A phenylalanine on a loop of the target, a bacterial ASCH domain-containing protein, lay where both helices and the tail of a 68-residue minibinder met. All structures and outcomes here were computed, with predictions rather than laboratory measurements deciding each ranking.

Target sequence: MDRLPTKALSIRQPWAHLILHHGKDVENRSWSTRYRGPVLIHAAKGMTDDEWDDAMDLLDAISRQDRETVLRRRARVHNGMRRGGIVGVVDITDCVRDSGSPWFFGPIGFVLTNPRPLPFVPCRGQLGFFDVPGEVLDALQTGRAA

Starting binder: MTKAERMRQFLARSQQYVDQINAALDADGGDIDRALRYLDILAVRLRILARVIRNGDPFPGERTREDL

Computed backbone of the complex, before any changes:
């Protein structure tokens, strides 16, 4: 926990934000992995209106809040969401082909635990797992200490 | 995996929501609020899958090209 991983995974918003702040416990992928352990969450730069609507509608259905509470939460997610950089850390504990999680769409699910937000550090993303530059790691460590 | 296989697997997975809806309806006097909760989740999940399959979109969350 004290030492940040160098390995990152790029995840589209608002799904990345939901992992860190709203209990999204499975990340969907078209590929599998044997990796287990902490991974930096990189929030991808792009987000479509359909992605926003999908993620918010699913969050609302899971939480089942009144309309006014839903609108306030959507505003908070929109305002708190960052894109194009590192936003946090999560632990990958399993890689499955089936899950009861409402967040699982498949075909592969990475099971996620212990989400930990970090101060935002801009960074270019890559497909698959990738290593973040040392400059980015240094900035993340400085932000944590502050 | 083909689109048809994806849809069948997802529908098989969706059975858990149908089961939970029925369990809520079978409760003493019927628990409509609980049944609606599972029904709402199922409905949103089905709509999302349909869009992903229809459009050939990436799976929710997955990046398909490099962002700048």
């Amino acid at each position: 926990m004290d030492r940040l991983p160098t390995k990152a995974l790029s995840i589209r918003q608002p799904w990345a934000h939901l992992i860190l702040h709203h209990g999204k416990d499975v990340e969907n992928r078209s590929w599998s992995t044997r990796y287990r352990g902490p991974v930096l969450i990189h929030a991808a730069k792009g987000m479509t209106d359909d992605e926003w609507d999908d993620a918010m509608d699913l969050l609302d259905a899971i939480s089942r809040q009144d309309r006014e509470t839903v609108l306030r939460r959507r505003a908070r997610v929109h305002n708190g969401m960052r894109r194009g950089g590192i936003v946090g850390v999560v632990d990958i504990t399993d890689c499955v082909r089936d899950s009861g999680s409402p967040w699982f769409f498949g075909p592969i699910g990475f099971v996620l635990t212990n989400p930990r937000p970090l101060p935002f550090v801009p960074c270019r993303g890559q497909l698959g797992f990738f290593d973040v530059p040392g400059e980015v790691l240094d900035a993340l460590q400085t932000g944590r200490a502050a | 995996m083909t689109k048809a296989e994806r849809m069948r697997q997802f529908l098989a997975r969706s059975q858990q929501y149908v089961d939970q809806i029925n369990a809520a309806l079978d409760a003493d006097g019927g628990d409509i609020d609980r049944a609606l909760r599972y029904l709402d989740i199922l409905a949103v999940r089905l709509r999302i899958l349909a869009r992903v399959i229809r459009n050939g979109d990436p799976f929710p969350g997955e990046r398909t090209r490099e962002d700048l």

That residue, target Phe105, touched binder Phe10, Arg45, Ile48 and Pro60. The binder's first helix followed the phenylalanine's loop, its second faced an acidic target helix, and its tail reached toward target Ser10 and Arg12. Each candidate was made from, and compared with, the best binder so far, called the baseline.

## Position 33

When introduced into this binder, glutamate in place of Asp33 had essentially no effect on predicted binding. The aspartate had only grazed target Arg64, whereas the longer glutamate formed a salt bridge with it, perhaps too exposed to contribute much. The baseline kept Asp33.

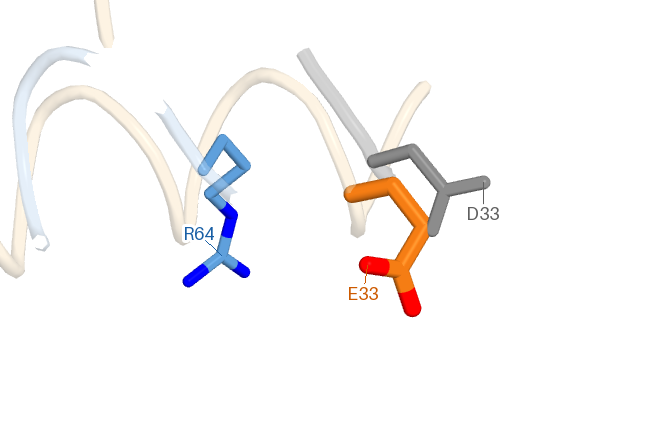
Glutamate in place of Asp33 beside target Arg64, with the old side chain gray, the new one orange and the target blue. Only one of the repeated predictions is pictured each time, with dashes for its possible hydrogen bonds; the text follows the consensus of the predictions, so the two can differ.

## Glutamate at position 47

Benchmarked against the baseline, the candidate with glutamate in place of Arg47 ranked about equally for predicted binding. This second-helix position lost its salt bridges to target Asp54 and Asp57 and kept no stable contact, suggesting that those bridges were dispensable. The mutation was not kept.

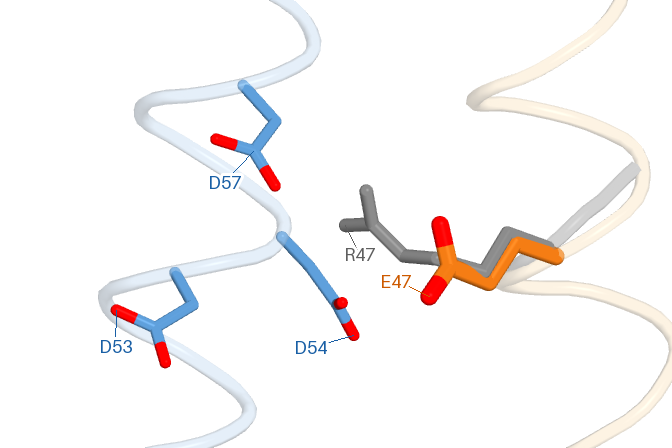
Glutamate in place of Arg47, with target Asp53, Asp54 and Asp57.

## Positions 47 and 51

Carrying glutamate in place of Arg47 and tyrosine in place of Arg51, the binder was predicted to interact far more weakly than the baseline. Both arginines had paired with target Asp54, but this candidate could not be placed reliably, leaving its contacts unknown. Removing both positive charges opposite an acidic helix may have been too costly, although tyrosine was never tested alone. Both arginines stayed.

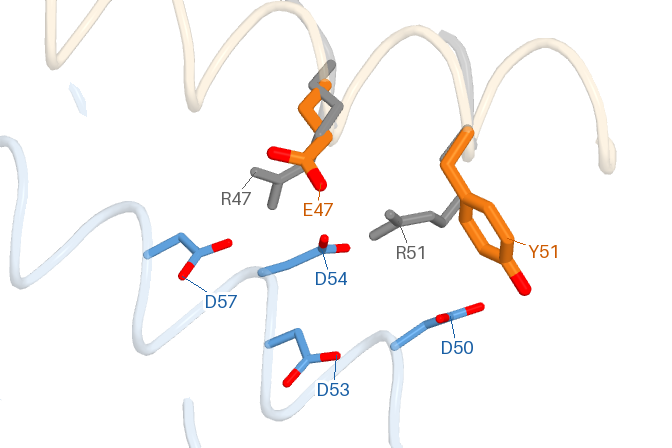
Glutamate in place of Arg47 and tyrosine in place of Arg51, overlaid on the baseline pose beside target Asp50, Asp53, Asp54 and Asp57.

## Position 61

Tyrosine in place of Gly61 appeared to leave predicted binding unchanged. This tail glycine had made a backbone hydrogen bond with target Arg12; tyrosine instead lay against target Trp15 and Glu51 and hydrogen-bonded to Asp54. Binder Phe59 and Pro60 lost contact with the target's Phe105 loop, possibly offsetting the gains. Glycine remained.

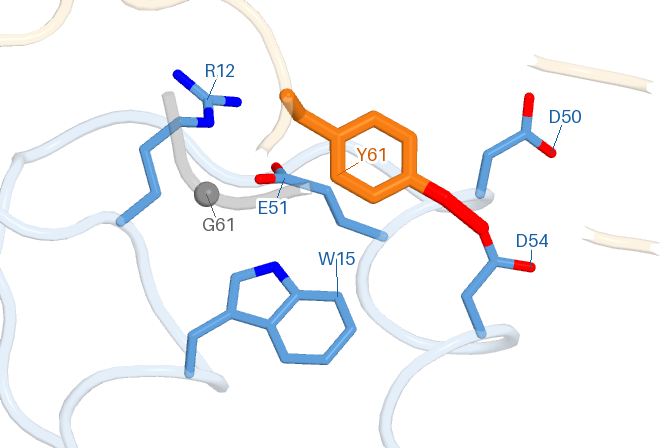
Tyrosine in place of Gly61, with the old binder overlaid on the new pose near target Arg12, Trp15, Glu51 and Asp54.

## Position 65

Against the target, the candidate with lysine in place of Arg65 was predicted to perform on par with the baseline. The tail arginine had merely brushed target Leu127 and lysine found no lasting partner, so little seemed at stake. The baseline stood.

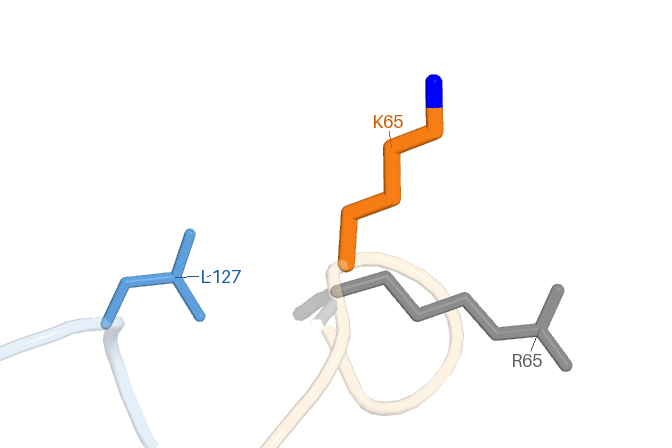
Lysine in place of Arg65 near target Leu127.

## Position 63

When introduced into the tail, proline in place of Arg63 improved predicted binding. Arginine had hydrogen-bonded to target Ser10 and the Gly125 backbone while lying along Gln126 and Leu127. Proline simply rested against Ser10, and binder Asp67 gained contacts with target Arg12 and Lys45. Because proline restricts the backbone, it may have steadied a favorable tail shape. This candidate became the baseline.

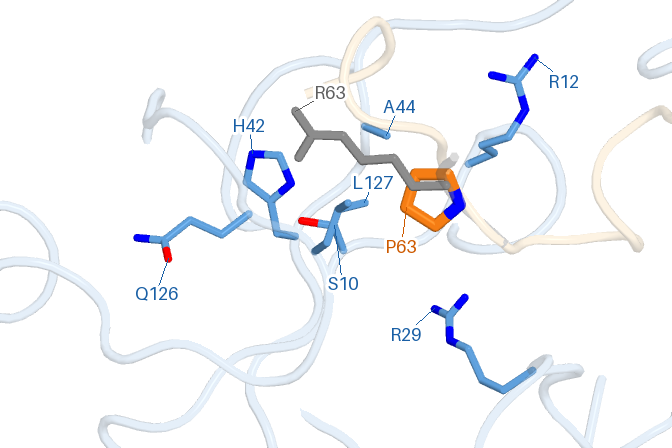
Proline in place of Arg63, with target Ser10, Arg12, Gln126 and Leu127.

## Histidine at position 13

Benchmarked against the new baseline, histidine in place of Arg13 ranked about equally for predicted binding. On the first helix, it exchanged a salt bridge to target Asp98 for a hydrogen bond, kept the bond to the Ser99 backbone and touched Phe104. Binder Gln16 lost its hydrogen bond to target Gly100. These changes apparently balanced, and histidine was not kept.

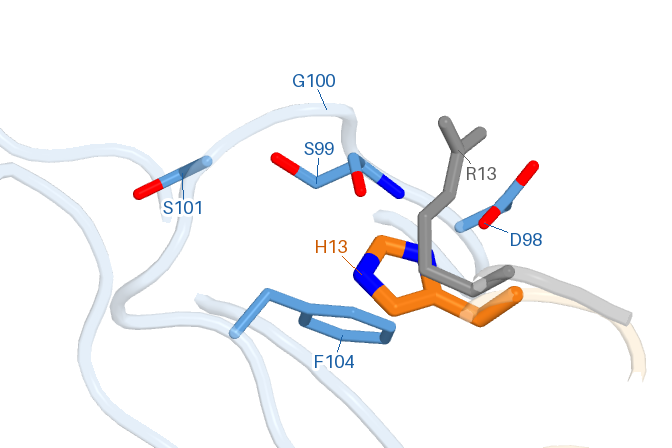
Histidine in place of Arg13, with target Asp98, Ser99, Gly100 and Phe104.

## Position 44

Carrying tryptophan in place of Val44, the binder formed a far weaker predicted interaction than the baseline. Both side chains sat against target Asp57 and Leu58, so the local contacts did not explain the drop. The bulky ring may have shifted the binder's helices, consistent with its Arg13 losing touch with target Ser99 and Gly100. Valine stayed.

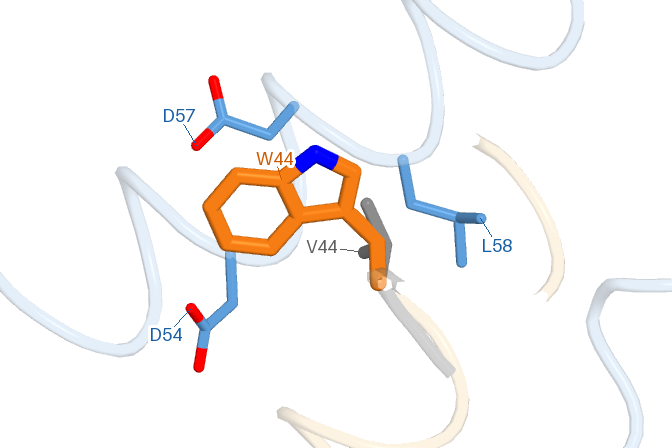
Tryptophan in place of Val44, with target Asp54, Asp57 and Leu58.

## Positions 45 and 62

Leucine in place of Arg45, together with tryptophan in place of Glu62, appeared to impair predicted binding. The second-helix arginine had hydrogen-bonded to the backbone of target Pro102 and Phe104; leucine, whose side chain cannot do so, touched target Leu58. In the tail, tryptophan traded hydrogen bonds with target Ser30 and Trp31 for bonding to the Asn28 backbone. Either mutation could have been responsible, and neither was retained.

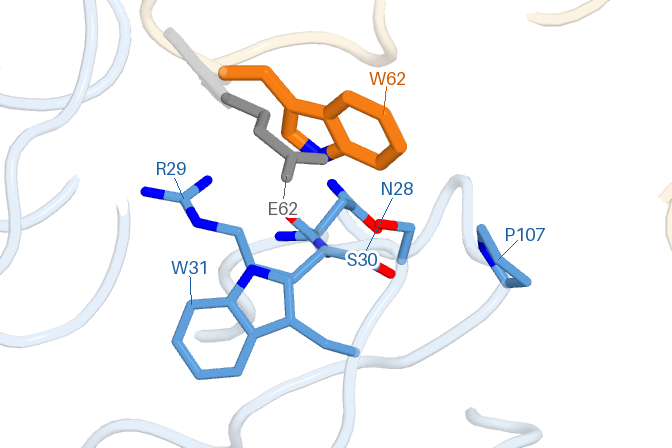
Tryptophan in place of Glu62, with target Asn28, Arg29, Ser30 and Trp31.

## Glutamine at position 47

Against the target, the candidate with glutamine in place of Arg47 was predicted to perform much like the baseline. A neutral hydrogen bond to target Asp54 replaced the salt bridges to Asp54 and Asp57, again suggesting that charge was optional here. Arginine remained.

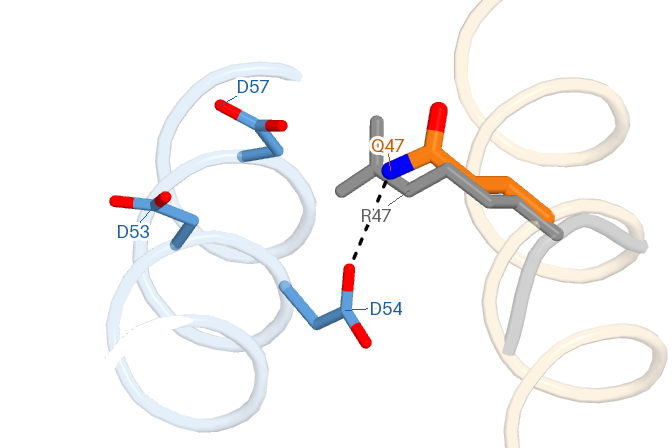
Glutamine in place of Arg47, with target Asp53, Asp54 and Asp57.

## Positions 45 and 51

When introduced together, serine in place of Arg45 and tyrosine in place of Arg51 impaired predicted binding. Serine still touched target Phe105 but seemed too short to bond to the Pro102 and Phe104 backbone. Tyrosine gave up salt bridges to target Asp50 and Asp54 without finding a stable partner. The two effects could not be separated, and both mutations were dropped.

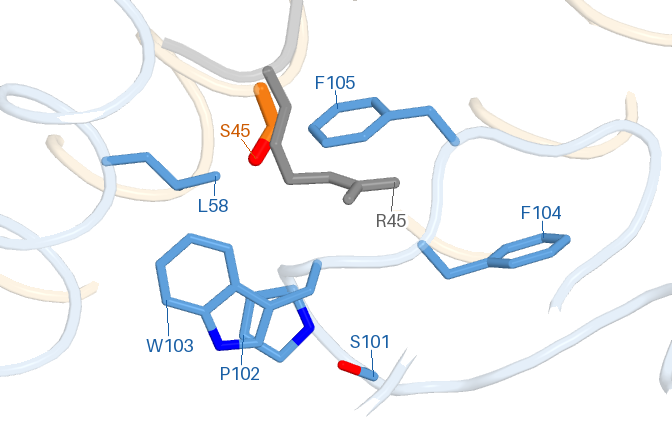
Serine in place of Arg45, with target Pro102, Phe104 and Phe105.

## Lysine at position 47

Benchmarked against the baseline, lysine in place of Arg47 ranked about equally for predicted binding. It preserved the positive charge and the salt bridges to target Asp54 and Asp57. The baseline was unchanged.

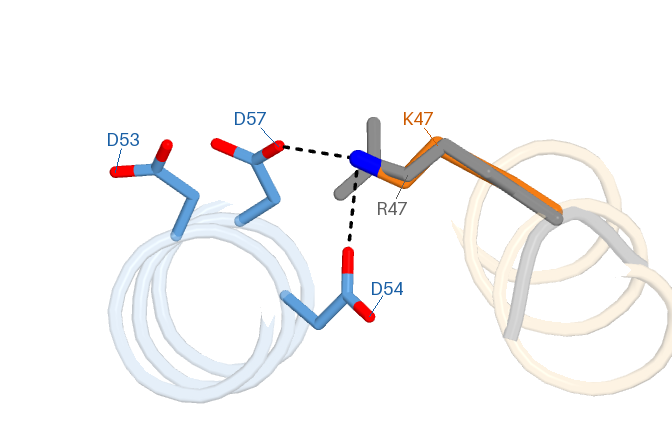
Lysine in place of Arg47, with target Asp53, Asp54 and Asp57.

## Asparagine at position 13

Carrying asparagine in place of Arg13, the binder formed a stronger predicted interaction than the baseline. Asparagine replaced the salt bridge to target Asp98 with a hydrogen bond, held the Ser99 backbone and touched Phe104. Histidine had done likewise without benefit, so those contacts alone were no explanation. The smaller amide may have let the helix settle better, as binder Gln9 reached target Pro107 and binder Gln16 shifted its hydrogen bond to target Ser99. Asn13 joined Pro63 in the baseline.

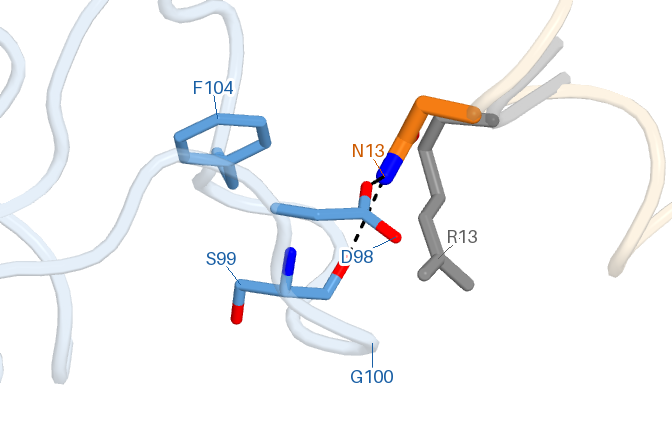
Asparagine in place of Arg13, with target Asp98, Ser99, Gly100 and Phe104.

## Position 62

Threonine in place of Glu62 appeared to have little effect on predicted binding. Hydrogen bonds to target Ser30 and Trp31 gave way to bonds with target Arg29 and the Asn28 backbone, plausibly an even exchange. Glutamate stayed.

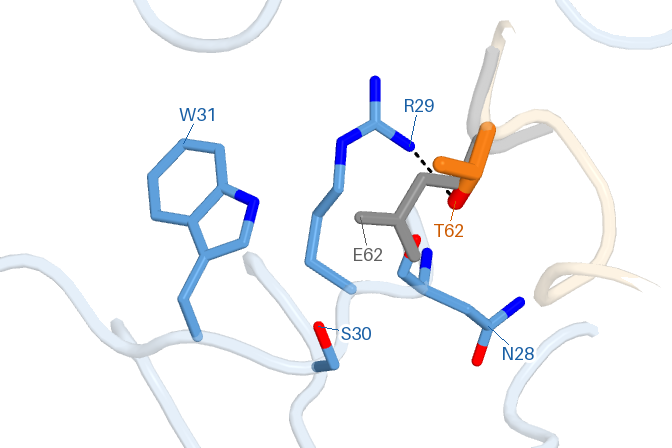
Threonine in place of Glu62, with target Asn28, Arg29, Ser30 and Trp31.

## Positions 40 and 59

Against the target, the candidate with arginine in place of Asp40 and proline in place of Phe59 was predicted to outperform the baseline. On the second helix, position 40 gave up a salt bridge to target Arg64 and lay against target Asp60 and Ala61. In the tail, position 59 moved from target Phe105, Gly106 and Pro107 to Asn28, Arg29 and Ser30. Positive charge near the acidic helix, a stiffer tail, or both may have helped. The mutations were carried forward together.

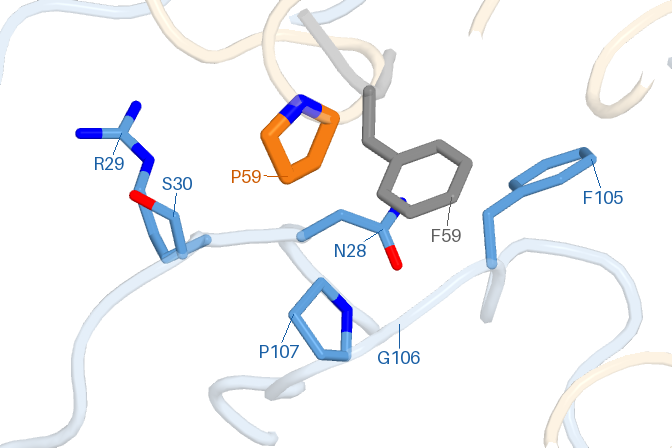
Proline in place of Phe59, with target Asn28 to Ser30 and Phe105 to Pro107.

## Position 47 revisited

When introduced into this baseline, glutamine in place of Arg47 again left predicted binding about the same. As before, hydrogen bonding to target Asp54 replaced the salt bridges to Asp54 and Asp57, and the mutation was not kept.

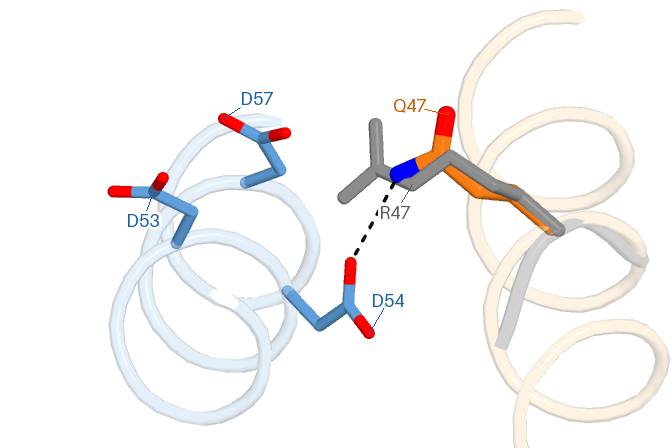
Glutamine in place of Arg47 beside target Asp53, Asp54 and Asp57.

## What the predictions favored

The best design combined Asn13, Arg40, Pro59 and Pro63. It ranked far above the start for predicted binding, and its interface was modelled with confidence.

Final binder: MTKAERMRQFLANSQQYVDQINAALDADGGDIDRALRYLRILAVRLRILARVIRNGDPPPGEPTREDL

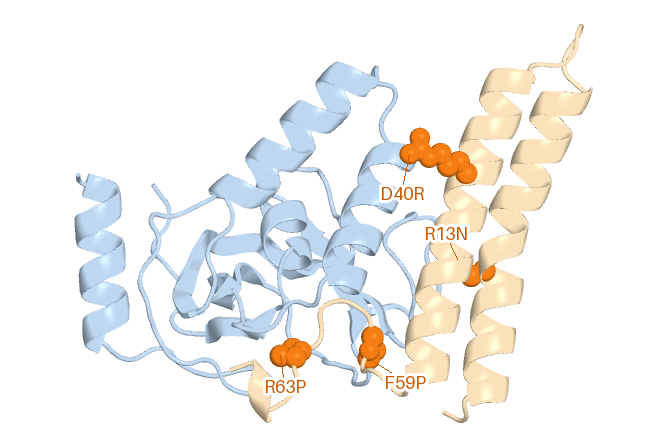
The final complex, with the target pale blue, the binder pale orange and the side chains that differ from the start as orange spheres.

The predictions favored a binder that surrounded target Phe105 with nonpolar Phe10, Ile48 and Pro60, although those positions were never varied. On the binder's first helix, a small amide at position 13 suited the target's Asp98 loop better than arginine or histidine. On the second, compact Val44 was strongly preferred to tryptophan. Arg45 supplied hydrogen bonds to the target backbone and Arg51 matched the acidic helix. Every candidate replacing either fared worse, though always with a second mutation present.

In the tail, the predictions favored proline at position 63, and at position 59 when accompanied by Arg40. Binder positions 33, 47, 61, 62 and 65 tolerated the single mutations tried, without benefit. The changes to avoid appeared to be a bulky ring at position 44, loss of the long hydrogen-bond donor at 45, and removal of positive charge from 47 and 51 together.